User: The target is a helix-turn-helix transcriptional regulator from Limosilactobacillus.

Target sequence: MVENTIASQIKKYRNSRGWTQSQLADKLSVSKQTISNWETGIKVPRMGSLQKLANLFNVKIGEITNASIKNEVKETKTADLADEDTIFTYEGRQIPPEDLEYMKRLLRGGK

Starting antibody Fv, numbered sequentially along each chain: VH: EVQLVESGGVLVKPGGSLKLSCAASGFTFSDHFMSWVRQTPEKRLEWVATINDDGSETYYTDDVKGRFTVSRDNARNNLFLQMSHLRSEDTGIYYCSRFDGTRGYGFWGRGTTLTVSS VL: DIQMTQSPTSLSVSVGETVTITCRISENVENDLAWYQQKEGKSPQLLVYAADKLADGVPSRFSGSGSGTQYSLKINSLQSEDFGNYYCQHYWIMLLTFGGGTKVEIK

Predicted starting complex, target first:
Amino acid sequence: MVENTIASQIKKYRNSRGWTQSQLADKLSVSKQTISNWETGIKVPRMGSLQKLANLFNVKIGEITNASIKNEVKETKTADLADEDTIFTYEGRQIPPEDLEYMKRLLRGGK
Amino acid sequence: EVQLVESGGVLVKPGGSLKLSCAASGFTFSDHFMSWVRQTPEKRLEWVATINDDGSETYYTDDVKGRFTVSRDNARNNLFLQMSHLRSEDTGIYYCSRFDGTRGYGFWGRGTTLTVSS
Amino acid sequence: DIQMTQSPTSLSVSVGETVTITCRISENVENDLAWYQQKEGKSPQLLVYAADKLADGVPSRFSGSGSGTQYSLKINSLQSEDFGNYYCQHYWIMLLTFGGGTKVEIK
């Protein structure tokens, strides 16, 4: 399953603004074929083009580049301490179960 | 000359179904987003649905999600609105309009009237 | 949801008067705002797009202004053919919303 690719994000944001590929091409001073190649994944936009896209869509560049750059851009990740299927680590070591329970007790107000 | 001609509006009982059509001419239909906009008896305008140029993306106002489906046939220059589970609140004039994200609604059809009444 | 409040709801005015209709929007729509005129028995027609640009064939007595969350349509020296209903509408994102309308009547 292909998830948040650059190609799919460009298509998503362009359509949400009601712009055709030709209109987006005009706004970026590129050809319609360039937009089509980006949206089909045949070519990947260079960083300069990605920044222009982010500015046009009024989004952060990471919302377009979710694949490789997403791992290095600070994104809020959430995990529930009550989720028994999640292993929590600190400095590369798994947090002992008794310490996790202590953390849960603190958050519940000592209950 | 851009022309948009809606058809299919009739009297329907609540819970019923109906398909509206819009025939487009005078422009390259497949190069444009298309919308359905309705006008209530109180003269309020309400956006209903939009479909992008190649039909790969559709958008709906919350009130009609799950009940209405917008579609297009680019080979025959037709826009459609399939409606189901109709309510009295769906009564109104349904306009076919060409949408442009840089200009809004520059071209409107004459509308087709849907009445939902027992 | 983007809320749009159009005022006034109605106006009763004489030919030659200047009319201003306002549209307040709950979010910044970056000037992606249009104004439409609808005469009795007819479809809406685009008057202004992009907040301040006149559509083709619209008389210069019409003008749009504003930015961000507040926009206005002005009709200078209103003519008898200008009465009808007026609507604002944003097209910022695909959750398109119209104002409630303003009825302009000749006094």
């Amino acid at each position: 399953m292909v998830e948040n690719t650059i190609a799919s994000q460009i298509k998503k944001y362009r359509n949400s603004r009601g712009w055709t590929q030709s209109q987006l091409a005009d706004k970026l001073s590129v050809s319609k074929q360039t937009i089509s190649n980006w949206e089909t994944g045949i070519k990947v936009p260079r960083m300069g083009s990605l920044q222009k896209l982010a500015n046009l869509f009024n989004v952060k560049i990471g919302e377009i580049t979710n694949a490789s750059i997403k791992n290095e851009v600070k994104e809020t990740k959430t995990a529930d301490l009550a989720d028994e299927d999640t292993i929590f680590t600190y400095e590369g070591r798994q947090i002992p179960p008794e310490d996790l329970e202590y953390m849960k007790r603190l958050l519940r107000g000592g209950k | 000359e851009v022309q948009l001609v809606e058809s299919g509006g009739v009297l329907v009982k609540p819970g019923g179904s109906l398909k509206l059509s819009c025939a487009a001419s005078g422009f390259t239909f497949s190069d444009h987003f298309m919308s359905w906009v309705r006008q209530t008896p109180e003269k309020r305008l309400e956006w209903v649905a939009t479909i992008n140029d190649d039909g790969s993306e559709t958008y709906y106002t919350d009130d009609v999600k799950g009940r209405f489906t917008v579609s297009r046939d680019n080979a025959r220059n037709n826009l459609f609105l399939q409606m189901s589970h109709l309510r009295s609140e769906d009564t109104g004039i349904y306009y076919c309009s060409r949408f442009d994200g840089t200009r809004g609604y520059g071209f409107w059809g004459r509308g087709t009237t849907l009445t939902v009444s027992s | 949801d983007i809320q749009m409040t159009q005022s006034p709801t109605s106006l009763s005015v004489s030919v030659g008067e200047t009319v201003t209709i306002t549209c307040r929007i709950s979010e910044n729509v970056e000037n992606d705002l249009a104004w439409y005129q609808q005469k009795e028995g007819k479809s809406p027609q685009l008057l202004v797009y992009a907040a301040d640009k006149l559509a083709d064939g619209v008389p210069s007595r019409f003008s749009g202004s504003g930015s961000g969350t507040q926009y206005s349509l002005k009709i200078n020296s209103l003519q008898s053919e200008d009465f009808g209903n007026y609507y604002c509408q944003h097209y910022w994102i695909m959750l398109l919303t119209f104002g409630g309308g303003t009825k302009v009547e000749i006094k």

Model: The structures and binding effects discussed here, however plausible, are computed rather than measured.

User: What does heavy-chain F33->R do?

Model: Predicted binding is far weaker. In the baseline, this CDR-H1 phenylalanine rests against target N15, G18, W19 and T20. Arginine leaves the complex without a reliable model, perhaps because a flexible, charged side chain cannot replace that flat surface.

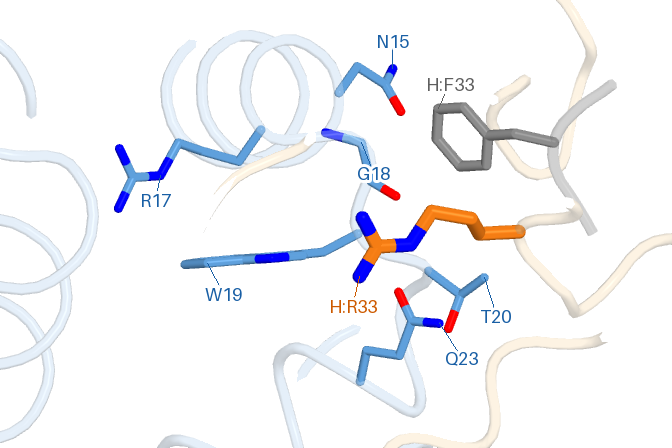
Heavy-chain F33->R near target N15 and G18 to T20, with the old side chain gray, the new orange and the target blue. In every panel, a dashed line is a polar contact in that particular model; a bond that most other predictions lack is treated as absent in the text.

User: And heavy-chain F33->P?

Model: It is predicted to be very harmful, and the binding position becomes uncertain. Proline's small ring probably cannot span the same patch, and it also constrains the backbone.

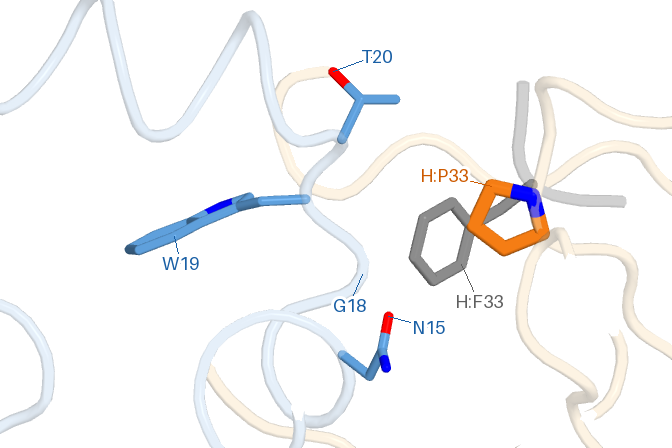
Heavy-chain F33->P beside target N15, G18, W19 and T20.

User: What about heavy-chain F33->W with G101->L?

Model: This candidate is a much poorer predicted binder, with no dependable placement. G101 in CDR-H3 normally hydrogen-bonds to target G18, backbone to backbone. Added bulk at either position could obstruct that close approach.

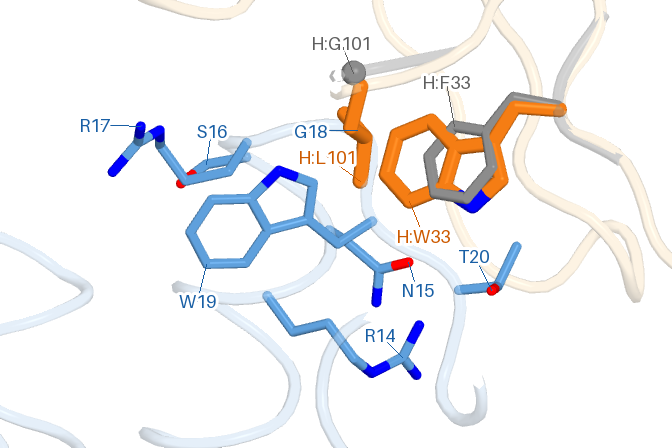
Heavy-chain F33->W and G101->L, overlaid on the baseline pose near target R14 to T20.

User: How does heavy-chain T102->Y fare?

Model: The modelled interface deteriorates sharply. This CDR-H3 threonine only grazes target W19, Q23 and K27, yet with tyrosine no convincing complex emerges. There may be too little room for a ring.

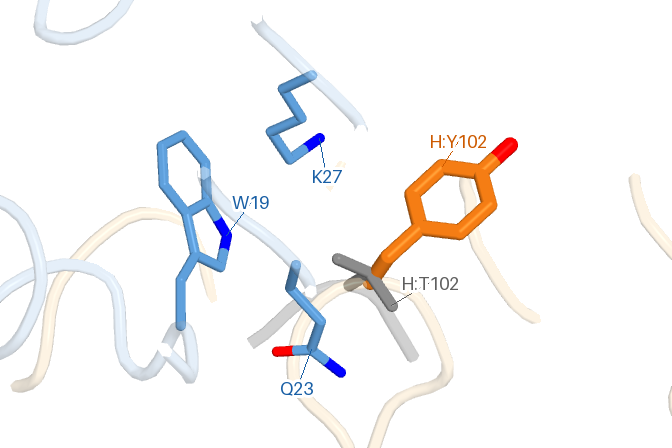
Heavy-chain T102->Y near target W19, Q23 and K27.

User: Suppose heavy-chain S56->T, E57->I and Y59->W come together.

Model: They are expected to reduce affinity greatly. In the baseline's CDR-H2, S56 hydrogen-bonds to target K11, E57 lies against target N15, and Y59 covers target N15 and S16. The candidate cannot be positioned reliably, and no single replacement can be blamed.

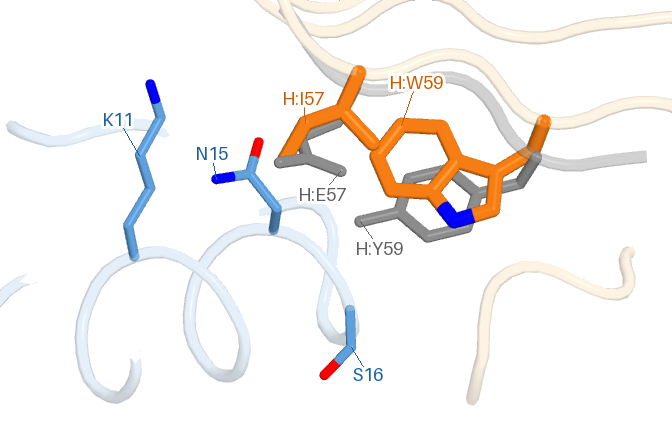
Heavy-chain Y59->W and E57->I near target K11, N15 and S16.

User: What happens with heavy-chain D53->S?

Model: Predicted binding is weaker. The CDR-H2 aspartate merely brushes target T20, and serine makes no lasting contact. So small a change hardly explains the result, though the lost negative charge may matter near this lysine- and arginine-rich surface.

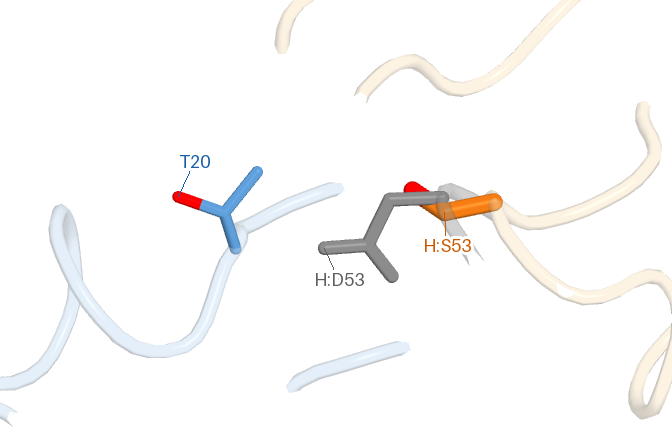
Heavy-chain D53->S beside target T20.

User: What of heavy-chain N52->E and D100->G with light-chain D32->N?

Model: The combination is predicted to be very harmful, leaving no trustworthy pose. It alters several polar links at once: the hydrogen bonds from heavy-chain N52 to target N15 and heavy-chain D100 to target Q23, and the salt bridge from light-chain D32 to target R17. Their separate costs are unknown.

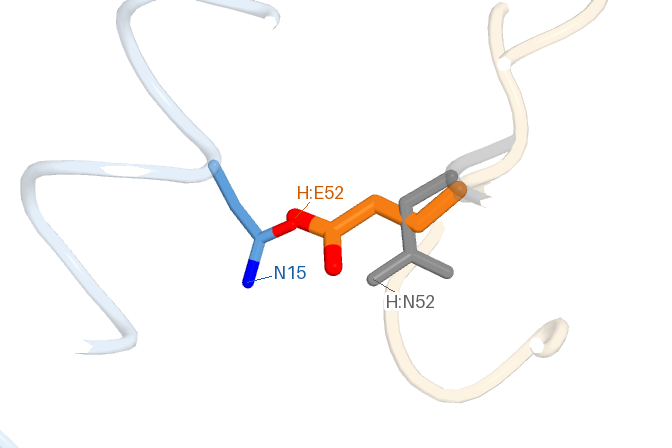
Heavy-chain N52->E, overlaid on the baseline pose beside target N15.

User: And heavy-chain F33->G?

Model: The candidate is a far poorer predicted binder, and its placement is unresolved. Glycine has no side chain, so it presumably leaves the target patch around G18 uncovered.

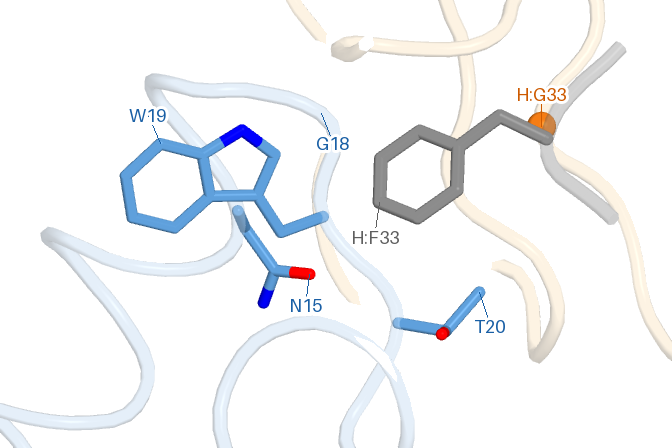
Heavy-chain F33->G facing target N15, G18, W19 and T20.

User: How about heavy-chain F33->V, N52->L and D54->L?

Model: Predicted binding is much weaker, with no credible complex. Valine offers less surface than phenylalanine, and leucine cannot reproduce N52's side-chain hydrogen bond to target N15. D54, which skims target K11, also loses its charge. Any of these could contribute.

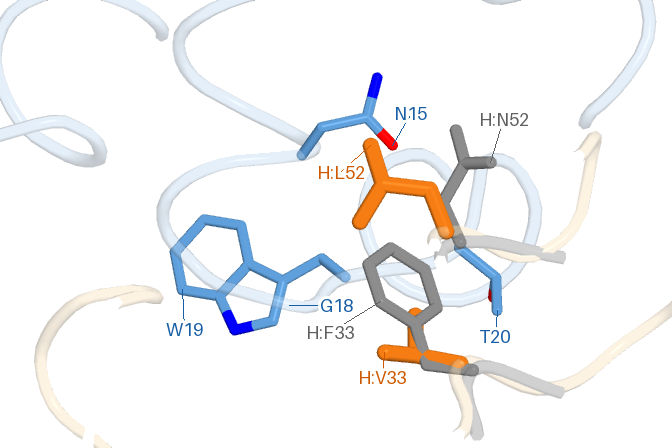
Heavy-chain F33->V and N52->L, overlaid on the baseline pose near target N15 and G18 to T20.

User: What do heavy-chain D31->E, D53->L and Y59->Q do?

Model: The modelled interface deteriorates badly. Position 31 still only grazes target T20, while L53 now packs against it. Q59 gives up the tyrosine's contacts with target N15 and S16. The added packing evidently does not offset the other changes.

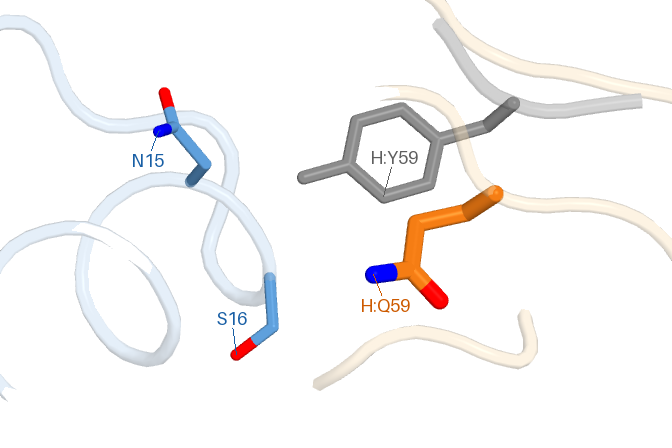
Heavy-chain Y59->Q near target N15 and S16.

User: And heavy-chain F33->L with Y59->W?

Model: This pair is expected to reduce affinity severely, and no pose is dependable. Both original rings lie against target N15, so shrinking one and enlarging the other may spoil the fit around it.

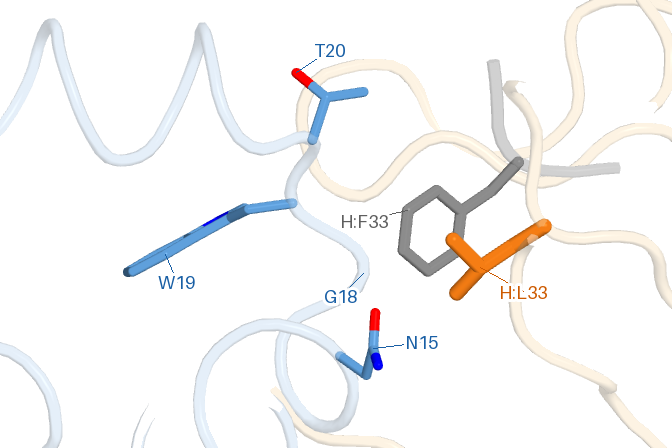
Heavy-chain F33->L beside target N15, G18, W19 and T20.

User: What about heavy-chain Y59->Q with light-chain I93->R?

Model: This candidate is a better predicted binder and becomes the baseline. Q59 again loses the tyrosine's contacts, and R93 in CDR-L3, like isoleucine, only brushes target S16. Elsewhere, heavy-chain D31, D53 and D54 gain salt bridges to target K32, R14 and K11, respectively. Heavy-chain N52 releases target N15, and heavy-chain F33 releases target W19. The new charge pairs may explain the gain, but neither replacement can be credited alone.

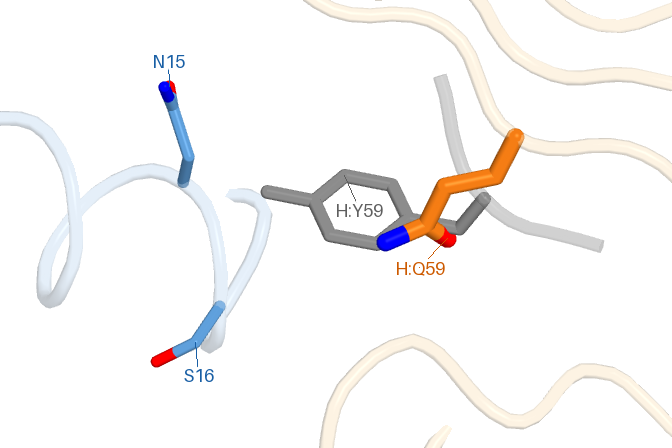
Heavy-chain Y59->Q with target N15 and S16.

User: What does heavy-chain E57->F do on that baseline?

Model: It is predicted to be harmful, so the baseline stays. Here the glutamate both touches and hydrogen-bonds to target N15, whereas phenylalanine can only touch it. Heavy-chain F33 and N52 recover contacts, but packing is lost between heavy-chain D100 and target Q23, and between light-chain M94 and target G18. The losses apparently dominate.

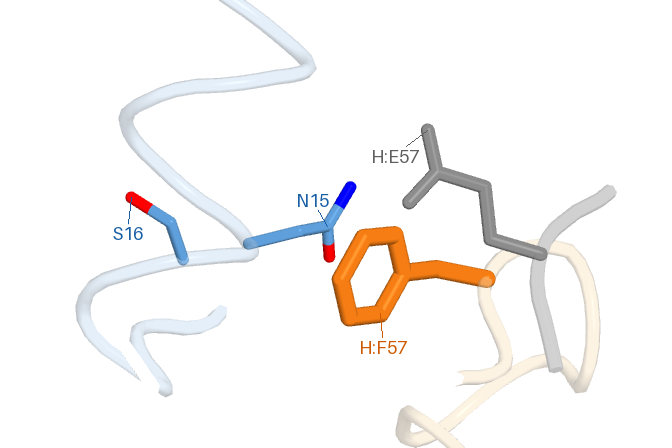
Heavy-chain E57->F beside target N15 and S16.

User: And heavy-chain S56->D and E57->F with light-chain W92->Y?

Model: The modelled interface improves, and all three are carried forward. D56 turns a hydrogen bond with target K11 into a salt bridge, and F57 lies against target N15. Light-chain W92 has no stable contact in the outgoing baseline, but Y92 packs against target R17, forms a backbone hydrogen bond with it, and hydrogen-bonds to target N58.

Heavy-chain F33 regains target W19 and T20, and heavy-chain N52 its bond to target N15, while the salt bridges of heavy-chain D31, D53 and D54 disappear. Since E57->F alone is unfavorable, the gain probably depends on one or both of its companions.

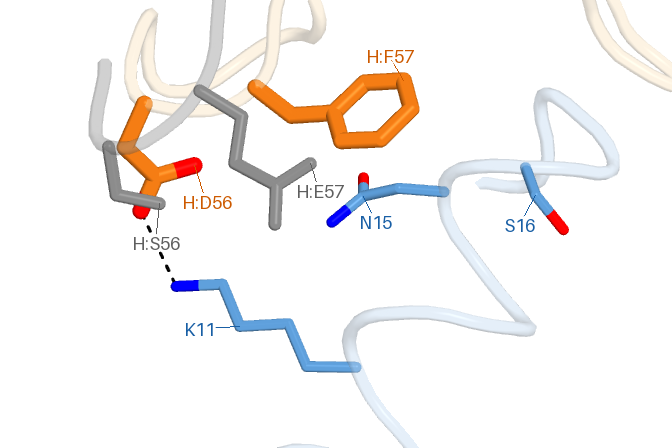
Heavy-chain E57->F and S56->D near target K11, N15 and S16.

User: How does light-chain L95->P fare?

Model: It is expected to enhance affinity and joins the baseline. The contacts do not explain this: neither residue holds onto the target, and light-chain M94 even loses its packing against target S16. Proline may steady CDR-L3 in a suitable shape.

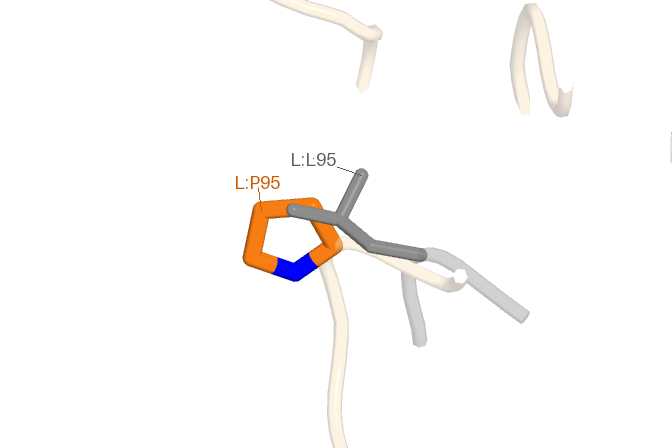
Light-chain L95->P, with no target residue close enough to be drawn.

User: What about heavy-chain F33->W with light-chain Y92->L?

Model: Predicted binding is far weaker. Tryptophan keeps target N15, G18 and W19 but misses T20. Leucine, lacking the ring and hydroxyl, only grazes target S16 and R17. Heavy-chain N52 loses target N15, and light-chain D32 loses its salt bridge to target R17. Light-chain E30 takes over that bridge and heavy-chain T102 reaches target Q23, apparently without compensating.

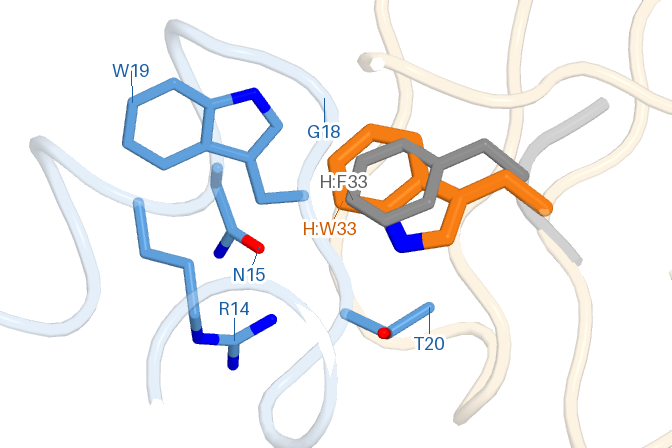
Heavy-chain F33->W near target R14, N15 and G18 to T20.

User: And heavy-chain F33->P, N52->S and F57->M?

Model: Together they are predicted to be very harmful. Proline just skims target G18 and T20, and the shorter serine loses the hydrogen bond to target N15. Methionine spreads across target K11, K12 and N15, and heavy-chain D54 pairs with target K11, but these peripheral gains seem unable to make up for the central losses.

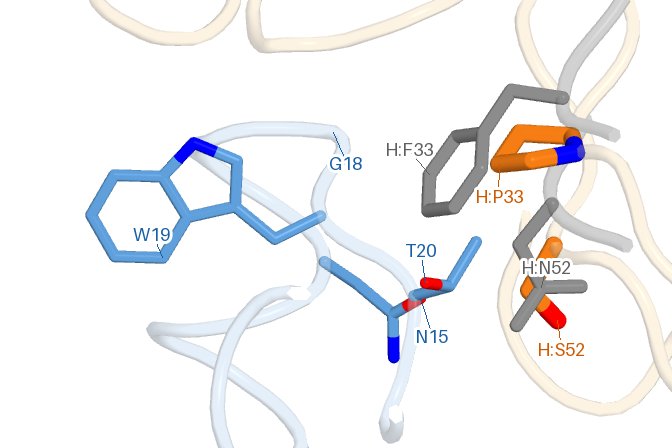
Heavy-chain F33->P and N52->S near target N15 and G18 to T20.

User: Which design is best overall?

Model: The baseline carrying heavy-chain S56->D, E57->F and Y59->Q with light-chain W92->Y, I93->R and L95->P. It is a far better predicted binder than the start, and its interface is modelled with confidence.

Final sequence: VH: EVQLVESGGVLVKPGGSLKLSCAASGFTFSDHFMSWVRQTPEKRLEWVATINDDGDFTQYTDDVKGRFTVSRDNARNNLFLQMSHLRSEDTGIYYCSRFDGTRGYGFWGRGTTLTVSS VL: DIQMTQSPTSLSVSVGETVTITCRISENVENDLAWYQQKEGKSPQLLVYAADKLADGVPSRFSGSGSGTQYSLKINSLQSEDFGNYYCQHYYRMPLTFGGGTKVEIK

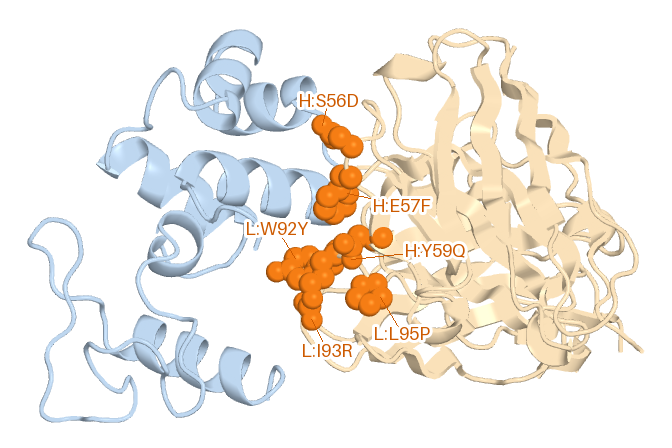
The final complex, with the target pale blue, the binder pale orange and side chains that differ from the start as orange spheres.

User: What does this target want from a binder?

Model: The predictions favor a close fit around target N15 to T20, where a helix ends in a loop. Phenylalanine at heavy-chain 33 covers that patch, and every candidate replacing it fares far worse. Heavy-chain N52 supplies an amide to bond with target N15, while heavy-chain F99 packs against target G18. Heavy-chain G101 and light-chain M94 pair their backbones with target G18 and S16, respectively.

Around this center, the favored design places aspartates at heavy-chain 56 for target K11, heavy-chain 100 for target Q23 and light-chain 32 for target R17. Light-chain Y92 offers a ring to target R17 and joins light-chain E30 in hydrogen-bonding to target N58. Proline is preferred at light-chain 95, despite making no steady contact.

The predictions argue against tyrosine at heavy-chain 102, serine at heavy-chain 53, and heavy-chain E57->F on its own. They also disfavor trading the central ring and hydrogen bonds for extra packing at the edge.